Design review of an antibody Fv against ribosome-binding factor A

The target is ribosome-binding factor A from the Parcubacteria group: MSHNAERLASFLGREVTEFLLRHAVMPEGAFFSVSRVLLDNALDKAQVFILIFPDKLAHESFTEIKHSEREVRKYIASRLKRHKIPHIKFVLDTTQTKQVRLEKLLENIENN

The starting Fv, with its heavy chain (HC) and light chain (LC) each numbered sequentially: VH: QITLKESGPTLVKPTQTLTLTCTVSGFSLTDYNIHWIRQPPGKALEWLGVISGSGRTRYNAAFMSRLTITKDNSKNQVVLTMNNMDPVDTATYYCARLYFPDTLLDYWGQGTLVTVSS VL: DIQMTQSPSSLSASVGDRVTITCKASQDISYSLAWYQQKPGKAPKLLIYDASNRATGVPDRFSGSGYGTDFTFTISSLQPEDIATYFCQQYRRYPLTFGQGTKLEIK

Structure prediction before any mutation:
Amino acid sequence: MSHNAERLASFLGREVTEFLLRHAVMPEGAFFSVSRVLLDNALDKAQVFILIFPDKLAHESFTEIKHSEREVRKYIASRLKRHKIPHIKFVLDTTQTKQVRLEKLLENIENN
Amino acid sequence: QITLKESGPTLVKPTQTLTLTCTVSGFSLTDYNIHWIRQPPGKALEWLGVISGSGRTRYNAAFMSRLTITKDNSKNQVVLTMNNMDPVDTATYYCARLYFPDTLLDYWGQGTLVTVSS
Amino acid sequence: DIQMTQSPSSLSASVGDRVTITCKASQDISYSLAWYQQKPGKAPKLLIYDASNRATGVPDRFSGSGYGTDFTFTISSLQPEDIATYFCQQYRRYPLTFGQGTKLEIK
């Protein structure tokens, strides 16, 4: 990934997180994080991977996050001074182990 | 033009259930969150809860046991139900579509004063 | 819950004065803060979103700044129609919470 693509991916990760924290109506007790952002070469499309815990709430939570795809791009456009704003596609991240997901939940309980 | 309007009773007796309806126009309820917020006379605004475009709800924990928000997308209506009303629940009740980046605005109903008294 | 503490609770100023109101969050809210104007008997009107951006149609004399926990709202040259109560509101986390308000009076 080019230096420009890496900077844009980092920016998208932060801003998508802020958007979802404010606008997604998540089930009680659900936690999410943006685990990675993948951009195409033209910087036209971004896949934003969402890790959700606990697993039993992942489907419901992702459904809410998915509903906001159109609106998150408008949010990014208000923040990003570029001619071309990537289209955002949310992808549920299922690659984390149950141990990693549990550890993340415990950290959130202590920090909340 | 985007509008929200609260309707329902203005006087409720203690222990009774309040039902308020927010009727919206100019946008689809499937696309936006609708919040309920109240303001006791002379006091700060209090957030009650939200219903998302998909129909998921979140409630303020202080009211969670007696508060329900539902909607009917086809009727453009969002309904607040609040059980076991008490005189301390006297307030102006608003429904609102809060700020979203596409309009750089939020939209509030005019509010309706609900008095809880015997 | 994130508590919003606003000061002063009331303020009296002359037309043309610069007016400053502050708001402090009990936890880091990044830039997720709005300022509202509310006139008696009316719903709140959004003036500033995301700490520093004017909402559509809001005059240039209204501005905001801050990040994290400390936020400032400014009216650069007070006008007669600016008599109102002003609130900050955070939207970083549910429940949404509001400052207690600042009542602004002329003279």

All structures and effects described here are computational predictions, and none has been checked in the laboratory.

The first step is HC P101G, in CDR-H3, and predicted affinity increases. The proline rests against target Y75, whereas the glycine has no stable partner. HC Y32 now meets target E71, and LC S32 hydrogen-bonds to target E18, while HC F100 leaves target H23 and E71 and HC R56 loses its salt bridge to target E64. Since glycine adds no contact of its own, the benefit may come from a more flexible loop. The mutation enters the parent sequence, the best design so far, on which each step builds.

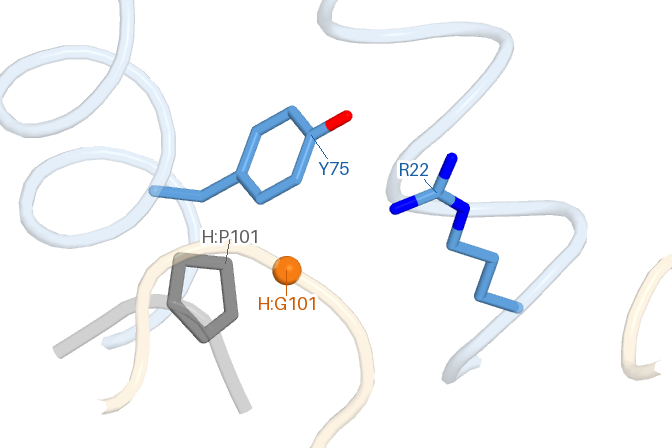
HC P101G near target R22 and Y75, with the old binder laid onto the new pose, the old side chain in gray, the new residue in orange and target residues in blue. Here and below, any dashes link polar atoms that lie close in one sampled model; a bond that most other predictions lack is treated as absent in the text.

With HC Y99A+D102G, also in CDR-H3, the modelled interaction is about as strong as before. HC Y99 lies against target H23, and the alanine hydrogen-bonds to that residue through its backbone instead. HC D102 has no steady contact, and its replacement only grazes target S78. The bond from LC S32 to target E18 is lost. These changes may be minor or may offset each other, and the parent sequence stays as it is.

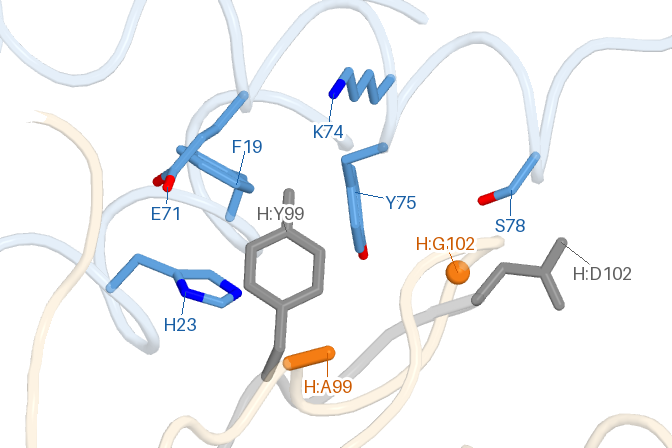
HC Y99A+D102G with target F19, H23, E71, K74, Y75 and S78.

LC Y31N, in CDR-L1, makes the modelled interaction stronger. The tyrosine leans on target E18, while the smaller asparagine hydrogen-bonds to target R22. Elsewhere, HC Y32 gains a hydrogen bond to target K74, and LC Y94 settles against target H23 and bonds to its backbone, although LC S32 lets go of target E18. A compact polar side chain seems to suit the space beside the arginine better than a large ring. The mutation is carried forward.

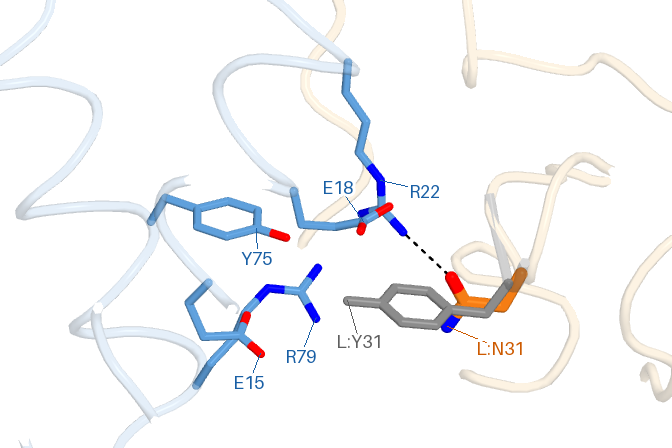
LC Y31N with target E15, E18, R22, Y75 and R79.

Predicted affinity decreases sharply with HC Y32R+G53R. In CDR-H1, HC R32 trades the tyrosine's hydrogen bond to target K74 for a salt bridge with target E71. In CDR-H2, HC R53 presses on target S68, where glycine only brushed target H67. HC D31 ends up near the like charge of target E71, HC Y99 leaves that glutamate, and the hydrogen bonds from LC S32 to target R22 and from LC Y94 to target H23 disappear. The long side chains may displace their neighbors, but neither can be blamed individually. Both are dropped.

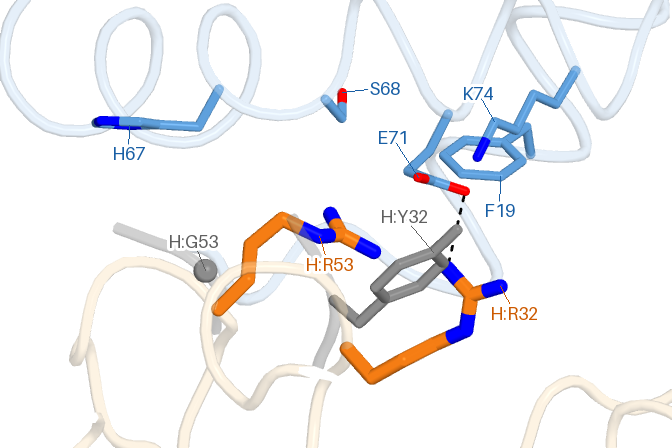
HC Y32R+G53R with target F19, H67, S68, E71 and K74.

HC R56Y, in CDR-H2, leaves the modelled interaction much weaker. The arginine stretches across target V25, M26, P27, E60 and E64 and forms a salt bridge with E60. Tyrosine touches only the glutamates and has no positive charge to offer them. HC Y99 also separates from target E71, and LC Y94 from target H23. This meeting of a nonpolar loop and an acidic helix appears to call for both reach and charge, and the arginine stays.

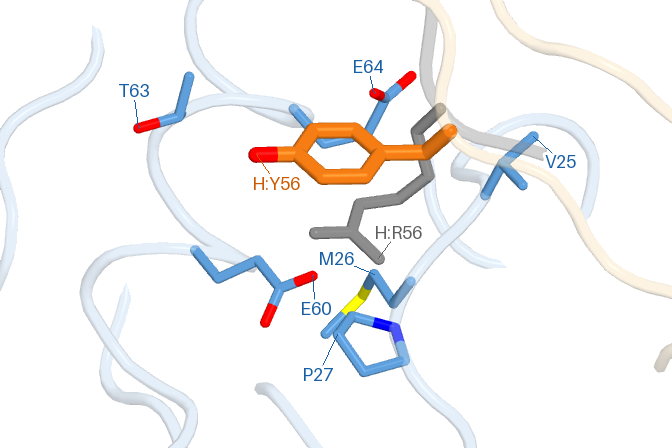
HC R56Y with target V25, M26, P27, E60, T63 and E64.

The next step, HC R56Y+D102G, brings a large decrease in predicted affinity. Here the tyrosine sits against target V25 and E60, again without the salt bridge, and HC G102 skims target S78 where the aspartate had no stable partner. HC Y99 loses target F19 and E71, and LC Y94 loses its bond to the backbone of target H23. The glycine does not make up for the missing arginine, and the pair is set aside.

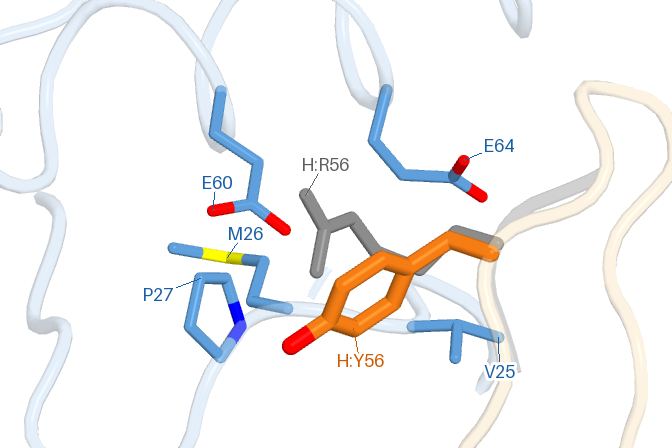
The HC R56Y mutation of this pair, with target V25, M26, P27, E60 and E64.

For HC R56Y+L98R, the modelled interaction gets far weaker. In the parent sequence, HC R56 spans the target loop and helix, and HC L98, in CDR-H3, lightly touches target H23. The variant cannot be placed reliably on the target, so there are no new contacts to explain the result. Neither mutation is kept.

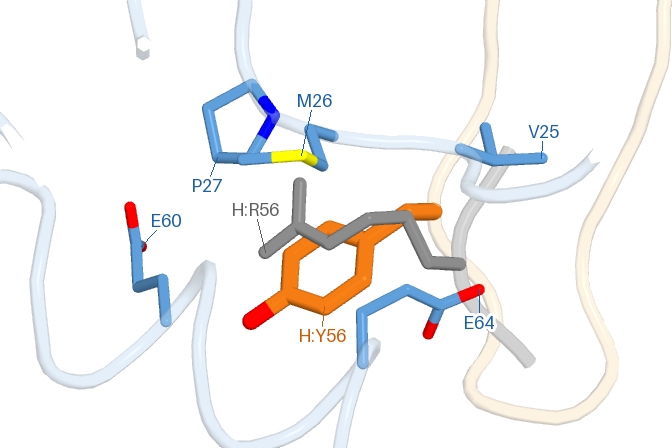
The HC R56Y site in this step, with target V25, M26, P27, E60 and E64.

HC L104G, in CDR-H3, decreases predicted affinity steeply. Leucine lies against target K74 and Y75, a good match for the lysine's hydrocarbon stem and the aromatic ring, and glycine holds neither. HC Y32 loses its bond to target K74, and HC Y99 comes away from target F19 and E71. New contacts from HC S54 to target H67 and from HC L98 to target H23 do not compensate. The leucine probably helps seat the loop, and it is retained.

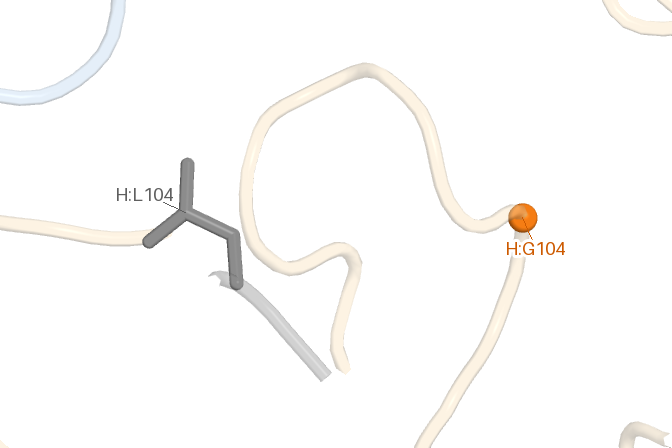
HC L104G, with the old binder laid onto the new pose and no target residue near enough to draw.

On its own, HC D102G leaves predicted affinity essentially unchanged. An aspartate with no lasting contact gives way to a glycine that just reaches target S78. HC L104 gains contact with that serine, while HC Y32 loses its bond to target K74 and HC Y99 leaves target F19. The aspartate seems dispensable, but the parent sequence is not updated.

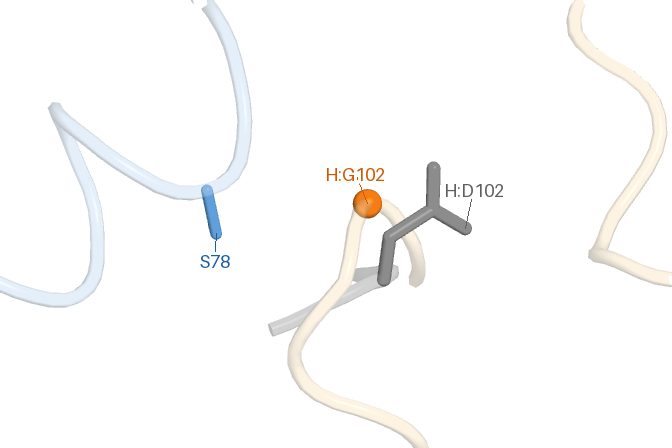
HC D102G beside target S78.

With HC L98R alone, the modelled interaction becomes much weaker. The leucine is at the edge of target H23, the arginine finds no stable partner, and HC Y99 loses target F19. Such small contact changes do not explain so large a drop. A long, charged side chain may be hard to accommodate at the base of CDR-H3. The leucine remains.

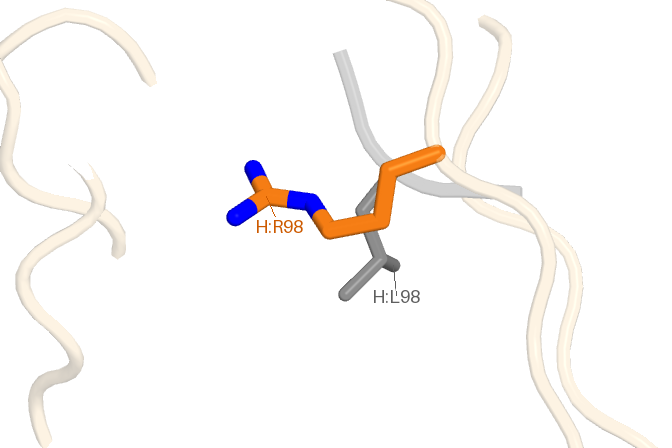
HC L98R, with no target residue near enough to draw.

Predicted affinity decreases with HC L104V. Valine does not maintain the leucine's contacts with target K74 and Y75, although neighboring HC L105 picks up K74. LC Y94 also loses target V25. The penalty is milder than for glycine, which suggests that some hydrophobic bulk helps and that leucine's extra reach helps more. The mutation is discarded.

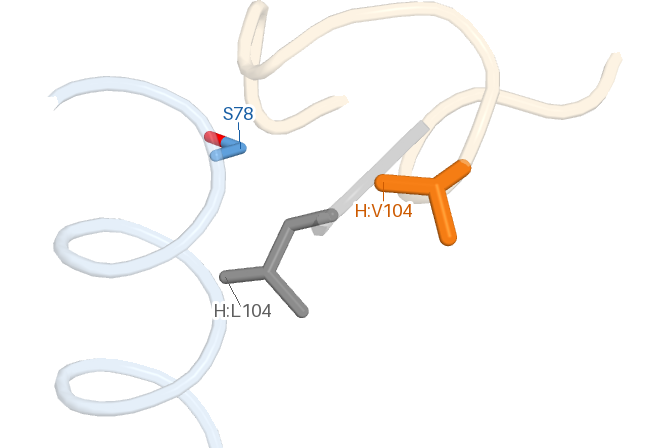
HC L104V near target S78, with the old binder laid onto the new pose.

HC G53E makes the modelled interaction far weaker. Glycine makes only glancing contact with target H67, whereas glutamate puts a negative charge beside target E64. HC D31 also comes close to target E71, and LC Y94 no longer rests on target H23. Repulsion is a likely contributor. The earlier variant with arginine here also fares badly, so limited room may matter too, though that variant carries a second mutation. Glycine is kept.

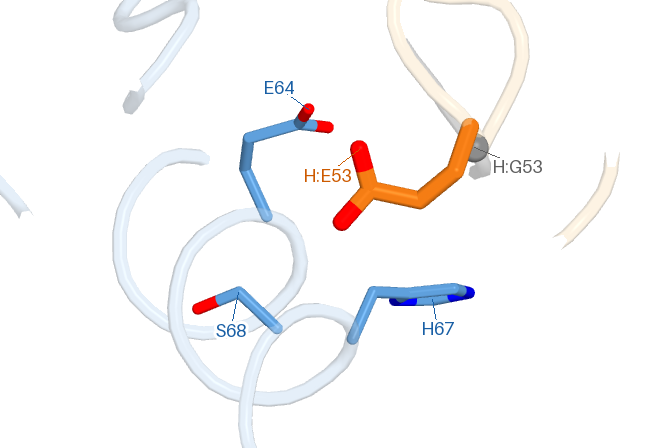
HC G53E with target E64, H67 and S68.

With HC N33K+D102G, predicted affinity increases. HC N33, in CDR-H1, hydrogen-bonds to the backbone of target H23. The longer lysine lies along that histidine, hydrogen-bonds to it and also forms a salt bridge with target E71. HC G102 again only grazes target S78, and LC R92 loses its salt bridge to target E18. Because HC D102G alone is neutral in the same parent sequence, the lysine most likely supplies the gain. Both mutations are carried forward.

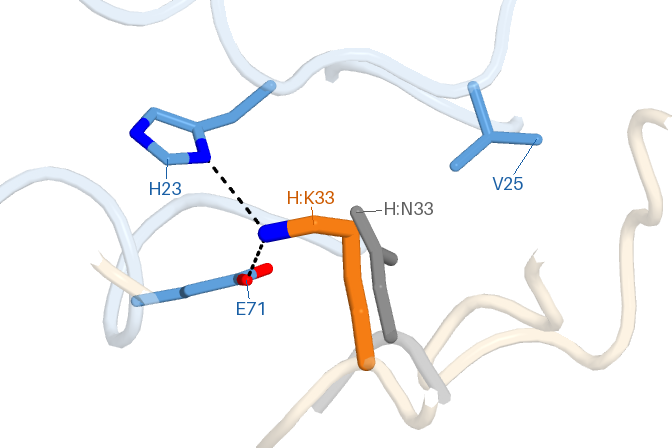
The HC N33K mutation of this pair, with target H23, V25 and E71.

LC N31Y restores the starting residue, and the modelled interaction gets much weaker. In place of the asparagine's bond to target R22, the tyrosine hydrogen-bonds to target E15 and Y75 and lies against target E18 and R79. LC R92 also regains its salt bridge with target E18 and touches target L21. However, target E71 loses both its salt bridge with HC K33 and its hydrogen bond with HC Y99, and HC F100 leaves target H23. The ring appears to win local contacts at the expense of the heavy chain's fit, so the asparagine stays.

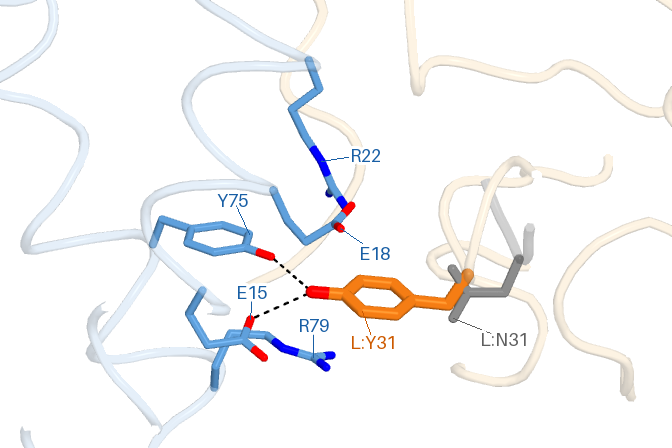
LC N31Y with target E15, E18, R22, Y75 and R79.

Applied to the updated parent sequence, HC R56Y decreases predicted affinity greatly. The tyrosine covers target V25, M26, P27 and E60, much of the arginine's footprint, but misses target E64 and cannot form the salt bridge to E60. HC K33 loses its salt bridge to target E71 and LC Y94 its packing against target H23, while LC R92 pairs with target E18 again. Covering similar ground is apparently no substitute for the charge, and the mutation is rejected.

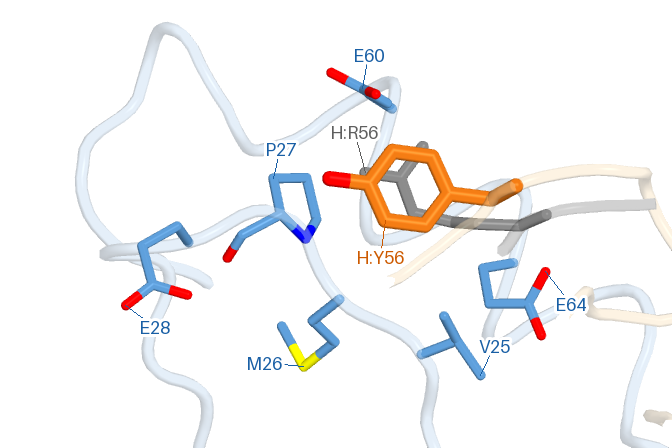
HC R56Y with target V25, M26, P27, E28, E60 and E64.

The best design of the series carries HC N33K+P101G+D102G and LC Y31N. Its predicted affinity is far higher than that of the starting Fv, and its interface is modelled with confidence.

Its sequence is: VH: QITLKESGPTLVKPTQTLTLTCTVSGFSLTDYKIHWIRQPPGKALEWLGVISGSGRTRYNAAFMSRLTITKDNSKNQVVLTMNNMDPVDTATYYCARLYFGGTLLDYWGQGTLVTVSS VL: DIQMTQSPSSLSASVGDRVTITCKASQDISNSLAWYQQKPGKAPKLLIYDASNRATGVPDRFSGSGYGTDFTFTISSLQPEDIATYFCQQYRRYPLTFGQGTKLEIK

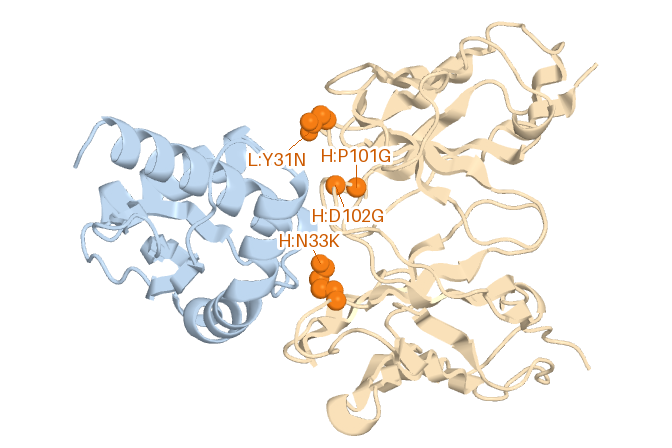
The whole final complex, with the target in pale blue, the binder in pale orange and the side chains that differ from the start as orange spheres.

Against this target, the predictions favor long, positive side chains that reach particular glutamates. HC R56 pairs with target E60 while covering V25 and P27, and HC K33 links target H23 and E71. Around them, HC S52 and S54 hydrogen-bond to target E64, HC V50 meets target V25, HC D31 pairs with target R70, and HC Y32 bonds to target K74, though none of these is varied alone. On the light chain, the predictions favor a small polar residue at LC 31. There, asparagine joins LC S32, D50 and Y91 around target R22, while LC Y94 holds target H23.

In CDR-H3, the preferred residues are glycine over proline at HC 101, leucine at HC 98, and a hydrophobic side chain at HC 104 long enough to reach target Y75. HC 102 accepts either aspartate or glycine. The predictions argue against tyrosine at HC 56 or LC 31, arginine at HC 98, glutamate at HC 53, arginines together at HC 32 and 53, and a shortened side chain at HC 104. A new salt bridge or a larger local footprint is not enough to raise predicted affinity, so each should be weighed against what it displaces, especially around target H23 and E71.